The target was ribosomal RNA small subunit methyltransferase G from Succinivibrionaceae, or possibly one domain of it. The site combined a helical surface with a neighbouring strand.

Target sequence: MSFNKHTALPQADYLCKKIKELLFKTAVVFDDEKVQKLAELVILLCKWNKALNLTSIKDPDDMVVLHILDSAVISPLLTGKNIADVGTGAGFPGLVLAILNPDKHFTLIDSVAKKLSFVKSASVQLKLENVTLINDRCENIKPLVPFDCIVSRAFAPLGRMVEWCIHLLDDKGIFIAMKANLEDSEIKEIPLFVKIKKIEELNVPTLNAERKAVFIEKAE

Starting minibinder, 65 residues: QIIRITPKSERDAEIFNAFLDLLEERNLGSPEIVERFEELAERLFGENDPGDDEVYQELLELLEQ

This is the structural model for those sequences.
Amino acid sequence: MSFNKHTALPQADYLCKKIKELLFKTAVVFDDEKVQKLAELVILLCKWNKALNLTSIKDPDDMVVLHILDSAVISPLLTGKNIADVGTGAGFPGLVLAILNPDKHFTLIDSVAKKLSFVKSASVQLKLENVTLINDRCENIKPLVPFDCIVSRAFAPLGRMVEWCIHLLDDKGIFIAMKANLEDSEIKEIPLFVKIKKIEELNVPTLNAERKAVFIEKAE
Amino acid sequence: QIIRITPKSERDAEIFNAFLDLLEERNLGSPEIVERFEELAERLFGENDPGDDEVYQELLELLEQ
Repeated sequence: MSFNKHTALPQADYLCKKIKELLFKTAVVFDDEKVQKLAELVILLCKWNKALNLTSIKDPDDMVVLHILDSAVISPLLTGKNIADVGTGAGFPGLVLAILNPDKHFTLIDSVAKKLSFVKSASVQLKLENVTLINDRCENIKPLVPFDCIVSRAFAPLGRMVEWCIHLLDDKGIFIAMKANLEDSEIKEIPLFVKIKKIEELNVPTLNAERKAVFIEKAE
Repeated sequence: QIIRITPKSERDAEIFNAFLDLLEERNLGSPEIVERFEELAERLFGENDPGDDEVYQELLELLEQ
């Protein structure tokens, strides 16, 4: 069987090899079972994306870098056990982090039902026992227990994301926003009830674009 | 709405994946069929038993042919 980017679903063995090679270049802790689940996630995403346009990234090799690895590099930065992914979309970074961290619980939140239908199907097929899905806007959610950590692939200016989601965060929790282009104006517009703890550069193997993690905490 | 993953969720996942496989195999990815599949996915999200749903049954019949 040949690997053909244009006409067929990618082979699991090929994806496992590629994911494993790239993960070795990171601080991410993994094993072969986790790599297998990540490869299966790419295959499922390719299949569903043909029908539902879940992501504009259609090439499986690009999905490995821009979805799998881009999400995975957050794993060593997580704190606590009770984590939310706000605006998870097709399940990124939340599904990747849930695969890598079976001892943590991930609540994946999005307002778009068809995207969460994919996330539900993937969670079942990958036998993930540490995932909860919420189809709602984050500002409408009142969790029974606040989250230790909120992650988000930033879909809006930082100030807006904080205003929408900060009520979900424990008083000692951390909000980690993944930003490709962080502008000084976004930093200036951060509400006074939070502060930026630090900004870290994320190194995604083979990606020549800037990626940053902005750590935001409640002001005391 | 909180979405529960149940034993039925596994059956639903298998059926949706079979729909996608059949759509590709028979080259049935017309805009009309894709729109119907999207509507089903959105409407039946979190459903415990879509068995009586007319759209779901229509897609099952297509799969069986």

Binding was never measured, and every structure and outcome described here was a computational prediction.

Initially, the binder's N-terminal loop made backbone hydrogen bonds with target Leu133 and Asn135. Its first helix ran past target Val124, Trp48 and Lys47, and its second lay against Leu52, Lys114 and Ser117. Each mutant was made from, and compared with, the best design so far, called the incumbent.

Predicted binding after N17F, V34L and Y56H was greatly reduced, and the mutant could not be placed reliably on the target. Binder Asn17 had hydrogen-bonded to target Trp48 and Gln125, which a phenylalanine side chain cannot do. That loss was a plausible cause, though unproven, since binder Val34 only grazed the target and Tyr56 made no lasting contact.

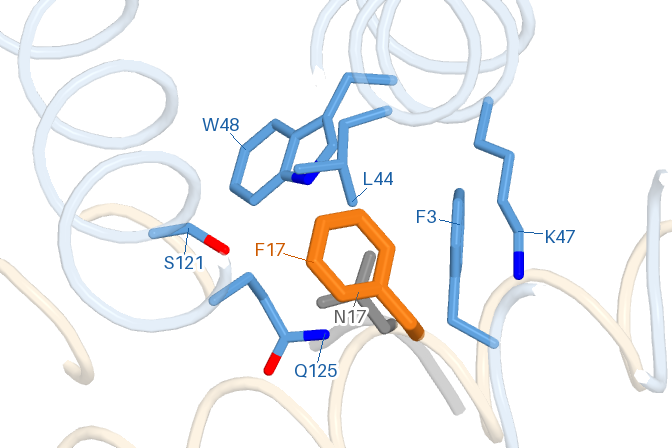
N17F near target Trp48 and Gln125, with the old side chain gray, the new one orange and target residues blue. Only one of the repeated predictions is pictured each time, with dashes for its possible hydrogen bonds; the description keeps to bonds found in a majority of the models.

The mutant carrying E38R, A41L and E42D, modelled with the target, seemed a far weaker binder and had no dependable pose. In the second helix, E38R reversed a charge that had paired with target Lys114, while A41L added bulk beside target Ser117. Either repulsion or crowding could have been responsible.

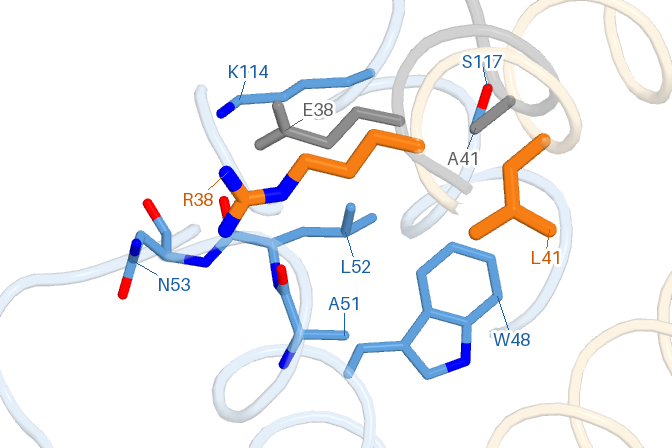
E38R and A41L overlaid on the incumbent's pose, near target Leu52, Lys114 and Ser117.

Q1L, A13F and E42S rendered the binder much less potent in the prediction, leaving its placement uncertain. Binder Ala13 had rested against target Ser121 and Val124, where a phenyl ring may not have fitted, although the other substitutions could also have contributed.

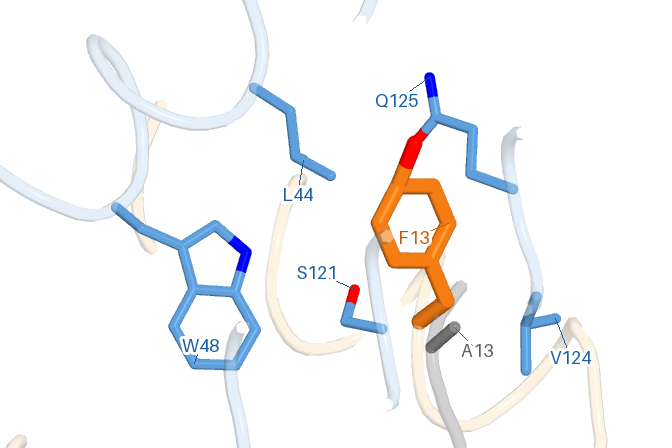
A13F beside target Ser121 and Val124.

With E42W and G46D, the expected result was a loss of binding. Binder Glu42 had lain against target Ala113, whereas Gly46 had no consistent partner. Tryptophan may have been too large, or glycine's backbone flexibility may have mattered, but no reliable complex emerged to distinguish these explanations.

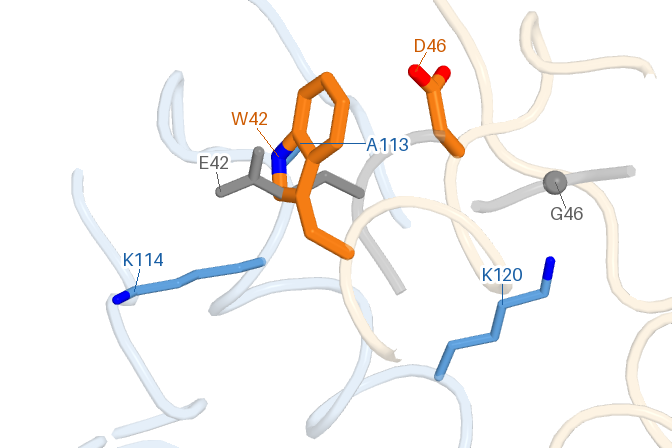
E42W and G46D near target Ala113, Lys114 and Lys120.

When Q1M, A13V and E42I were applied, predicted binding strengthened, and this mutant became the incumbent. Binder Met1 retained the backbone bond to target Asn135, and Val13 still met target Ser121 and Val124. Binder Ile42 now lay against target Lys114 as well as Ala113. Modest additions of nonpolar surface may have improved the fit, but no substitution could be credited individually.

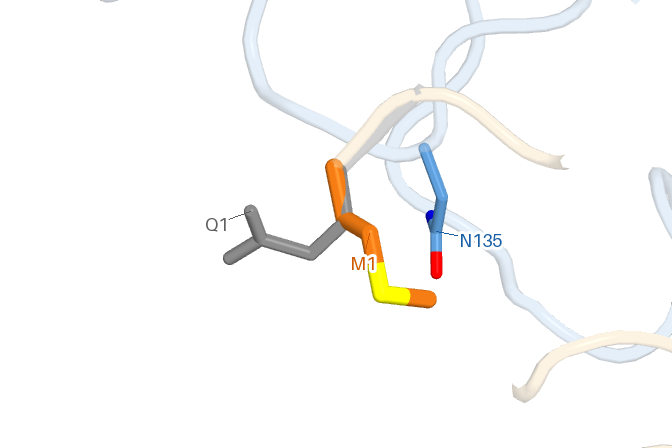
Q1M beside target Asn135.

Following I2F, V13W and E24D, the binder was predicted to bind far more weakly, with no settled position. As with phenylalanine earlier, a large ring at binder position 13 may have crowded the target helix. Shortening binder Glu24 could also have strained its salt bridge to target Lys50.

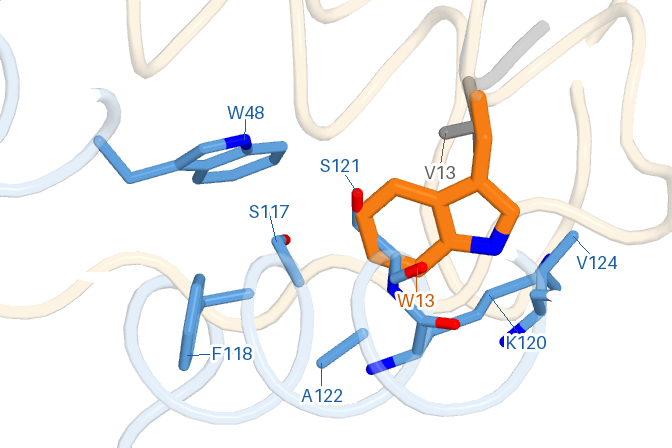
V13W overlaid on the incumbent's pose, near target Lys120, Ser121 and Val124.

Computed binding after I5F alone fell sharply. Binder Ile5, in the N-terminal loop, had leaned on target Val124. The aromatic replacement was apparently not accommodated in this sequence, but without a trustworthy pose the contacts did not show why.

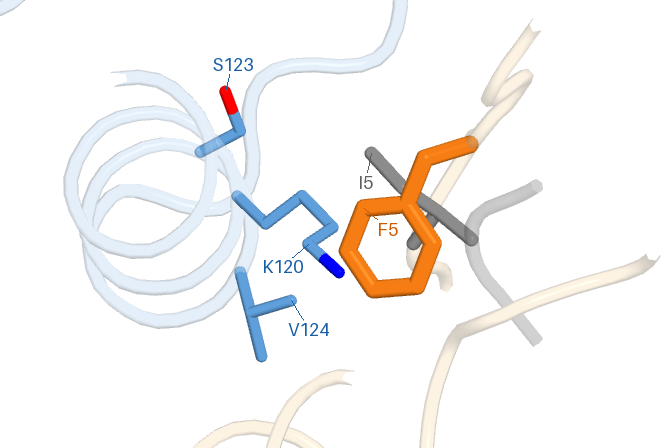
I5F near target Lys120, Ser123 and Val124.

The R4Y and F37Y mutant appeared a much weaker binder when modelled, and its orientation was unresolved. Binder Arg4 had made a backbone hydrogen bond with target Lys120, and Phe37 had only brushed target Leu52. Neither contact readily explained so large a decline.

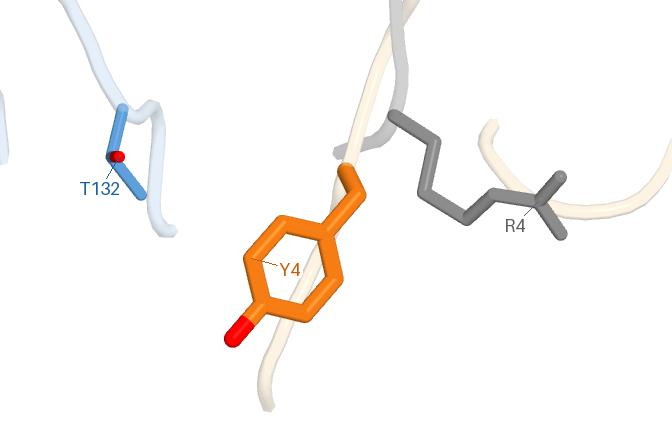
R4Y overlaid on the incumbent's pose, beside target Thr132.

V34K made the binder more potent in the prediction and was carried forward. The valine, in the second helix, had scarcely reached target Ala51 and Leu52. Lysine rested against Ala51 and hydrogen-bonded to the backbone of target Lys50. Its long chain and terminal amine probably supplied the reach and hydrogen-bond donor that valine lacked.

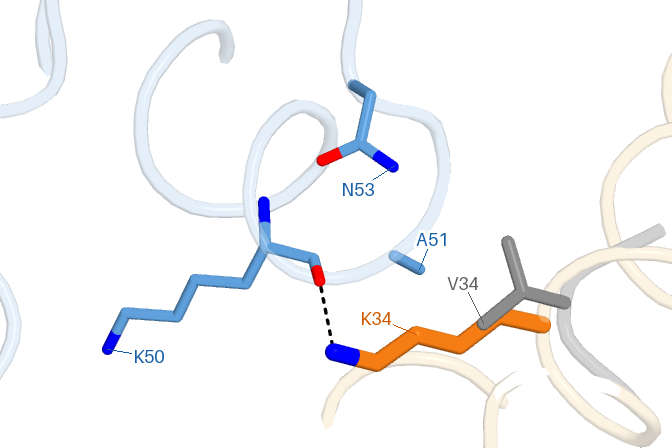
V34K near target Lys50, Ala51 and Asn53.

With S9D and I15V, the expected result was improved binding, and both entered the incumbent. Binder Asp9 kept the serine's contact with target Val124 and added packing and a salt bridge with target Lys120. This charge pairing was the likelier explanation, because binder position 15 had no regular target contact before or after, but the substitutions were not tested separately.

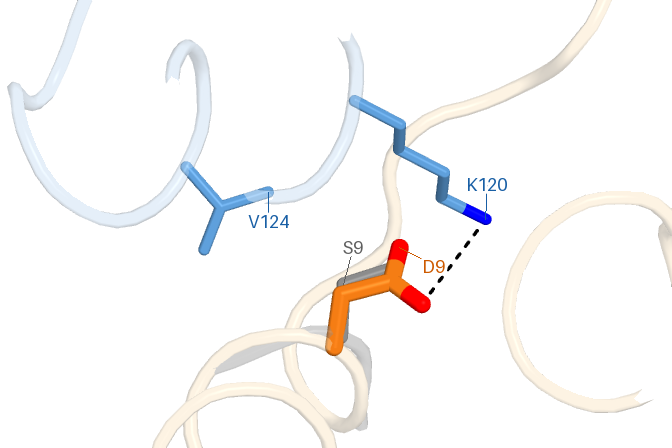
S9D beside target Lys120 and Val124.

When I2E, I5F and F19A were introduced, modelled binding strengthened, and all three were retained. Binder Glu2 settled against target Thr132, while Ala19, like its predecessor, stayed off the interface. Binder Phe5 spread across target Lys120, Ser123, Val124 and Leu133, where the incumbent's isoleucine had made only glancing contact. I5F alone had fared very badly in an earlier incumbent, so its effect seemingly depended on the accompanying substitutions or on those adopted in between.

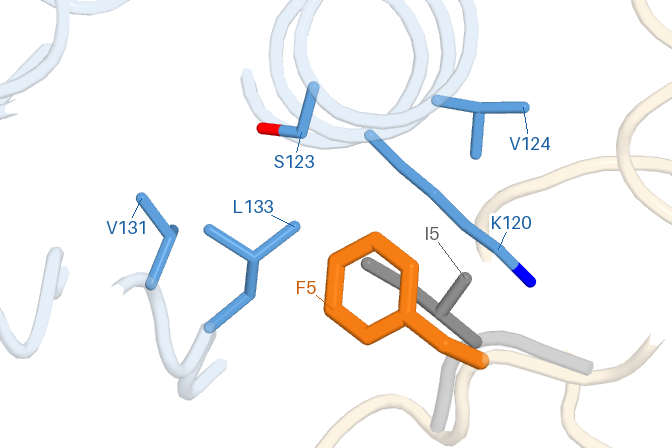
I5F among target Lys120, Ser123, Val124 and Leu133.

Following E35A, the binder was expected to bind about as strongly as before, and the incumbent stood. Neither side chain at this second-helix position engaged the target consistently, which probably explained why removing the charge mattered little.

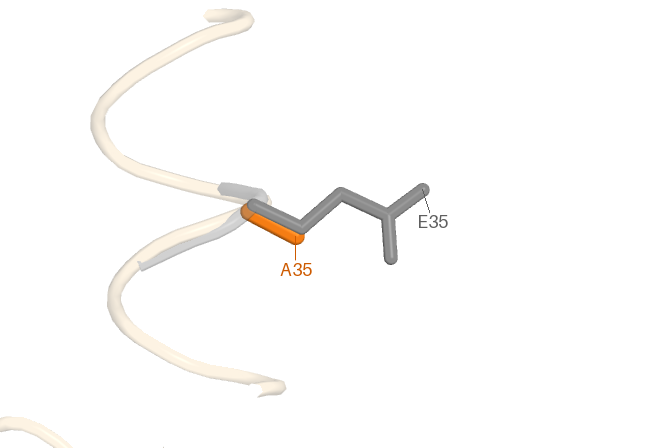
E35A, with no target residue near enough to be drawn.

Predicted binding after N17W, E24D and F45L dropped steeply, and no credible complex formed. The substitutions removed binder Asn17's hydrogen-bonding amide, shortened the acid paired with target Lys50, and took away a ring lying against target Trp48, Ser117, Lys120 and Ser121. Any of these could have been costly.

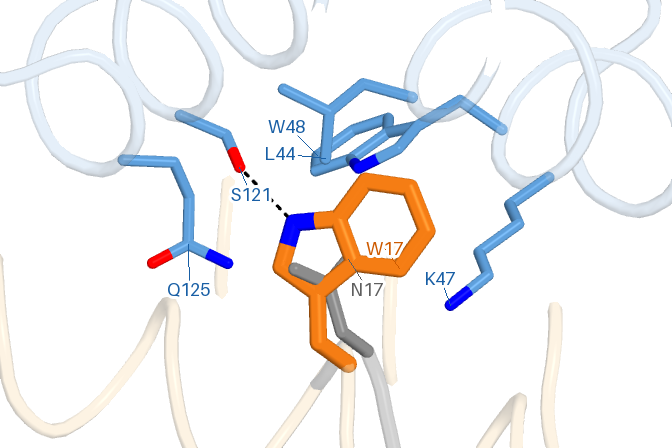
N17W near target Lys47, Trp48 and Gln125.

Modelled in the complex, the M1Y, E24W and E25H mutant seemed a far weaker binder. Binder Tyr1 added a hydrogen bond to target Asn135, and His25 found no stable partner. Binder Trp24 touched target Thr7, Ala8, Leu9, Lys47 and Lys50 but gave up the salt bridge to Lys50. The broader contact may have been a poor exchange for charge pairing.

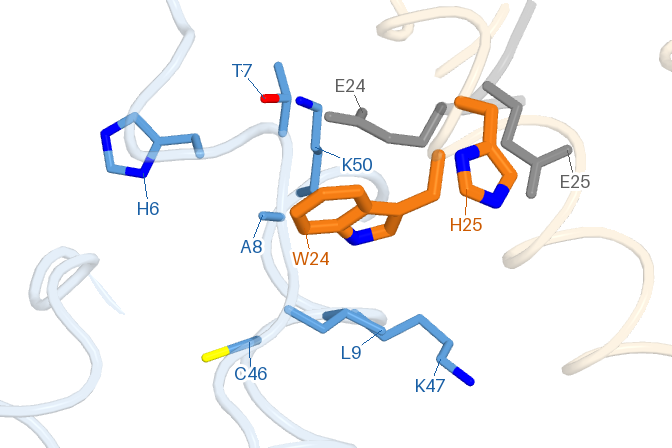
E24W and E25H near target Thr7, Leu9, Lys47 and Lys50.

L23K rendered the binder far less potent in the prediction, with no well-defined pose. Binder Leu23 had only skimmed target Ala51, so lost contact explained little. Lysine may have disturbed the binder's own packing or brought positive charge too near the target's lysines.

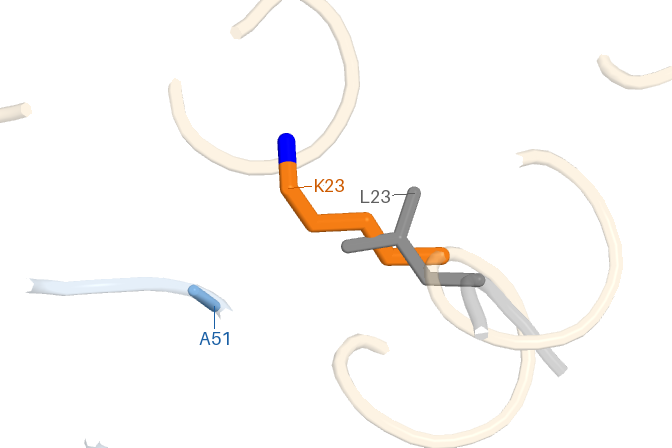
L23K beside target Ala51.

With E25Q and F45Y, the computed result was a loss of binding. Binder Tyr45 preserved the ring's contacts and gained hydrogen bonds with target Ser121 and Lys120, while Gln25 stayed off the interface. Binder Asn17, however, no longer rested on target Lys47. Burying the hydroxyl may have cost more than the new bonds repaid, though the contacts left the cause unclear.

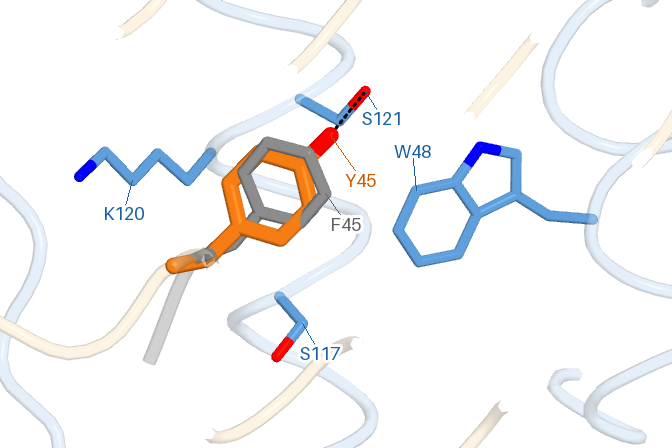
F45Y among target Trp48, Ser117, Lys120 and Ser121.

When E24S, A41H and I42F were applied, predicted binding weakened. Binder His41 reached target Trp48, Leu52 and Ser117, and Phe42 kept the isoleucine's partners. Binder Ser24, however, lost the salt bridge to target Lys50, and the bridge from binder Glu10 to target Lys127 also disappeared. These losses may have outweighed the added packing.

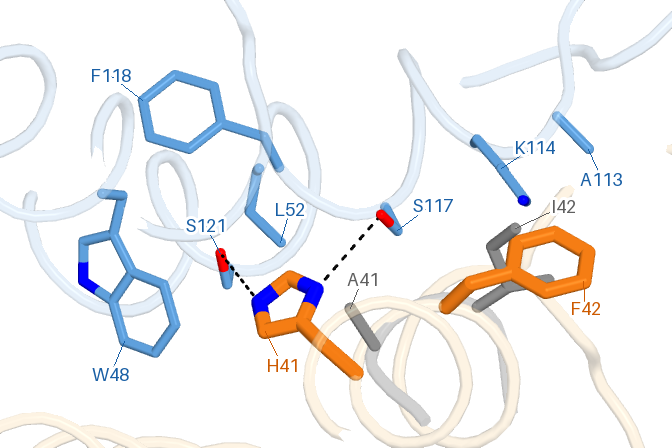
A41H and I42F near target Trp48, Ala113, Lys114 and Ser117.

Following E10G, L20S and A41S, the binder was predicted to bind much more weakly and could not be positioned with confidence. Glycine removed the acid facing target Lys127 and may have loosened the first helix. Both serines replaced nonpolar side chains against target Trp48, plausibly eroding that hydrophobic patch.

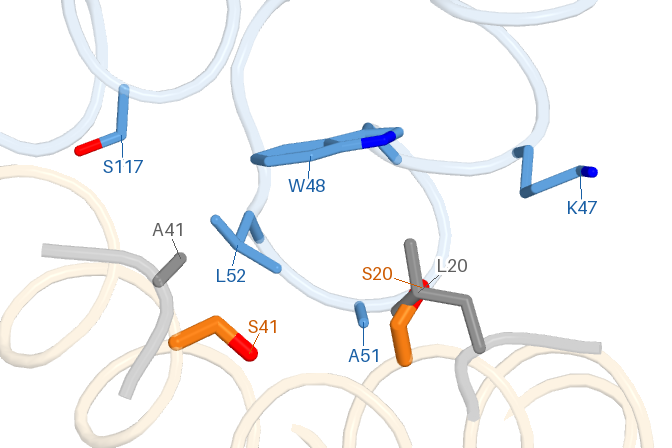
L20S and A41S overlaid on the incumbent's pose, near target Lys47, Trp48 and Ser117.

The best design overall therefore carried Q1M, I2E, I5F, S9D, A13V, I15V, F19A, V34K and E42I. It was predicted to bind far better than the starting design, through a confidently modelled interface.

Final sequence: MEIRFTPKDERDVEVFNAALDLLEERNLGSPEIKERFEELAIRLFGENDPGDDEVYQELLELLEQ

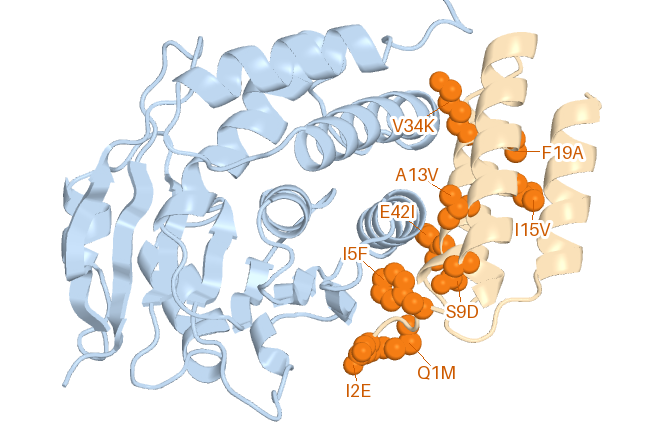
The final complex, with the target pale blue, the binder pale orange and side chains that differ from the start as orange spheres.

The predictions favored a binder whose loop paired with the target strand through the backbone at positions 1 and 3, with Ile3 and, in a suitable background, Phe5 packed alongside. On the binder's helices, they favored nonpolar Phe16, Leu20, Ala41 and Phe45 around target Trp48, a hydrogen-bonding asparagine at 17, compact aliphatic residues at 13 and 42, and a lysine at 34 to reach the target backbone. Acids at binder positions 9, 10, 21, 24 and 38 matched target Lys120, Lys127, Lys47, Lys50 and Lys114, respectively.

The predictions disfavored lysine at binder position 23. On the less certain evidence of combined substitutions, they also argued against aromatic residues at 13, 17 and 42, serine at 20, charge reversal at 38, and replacing Glu24 or Phe45.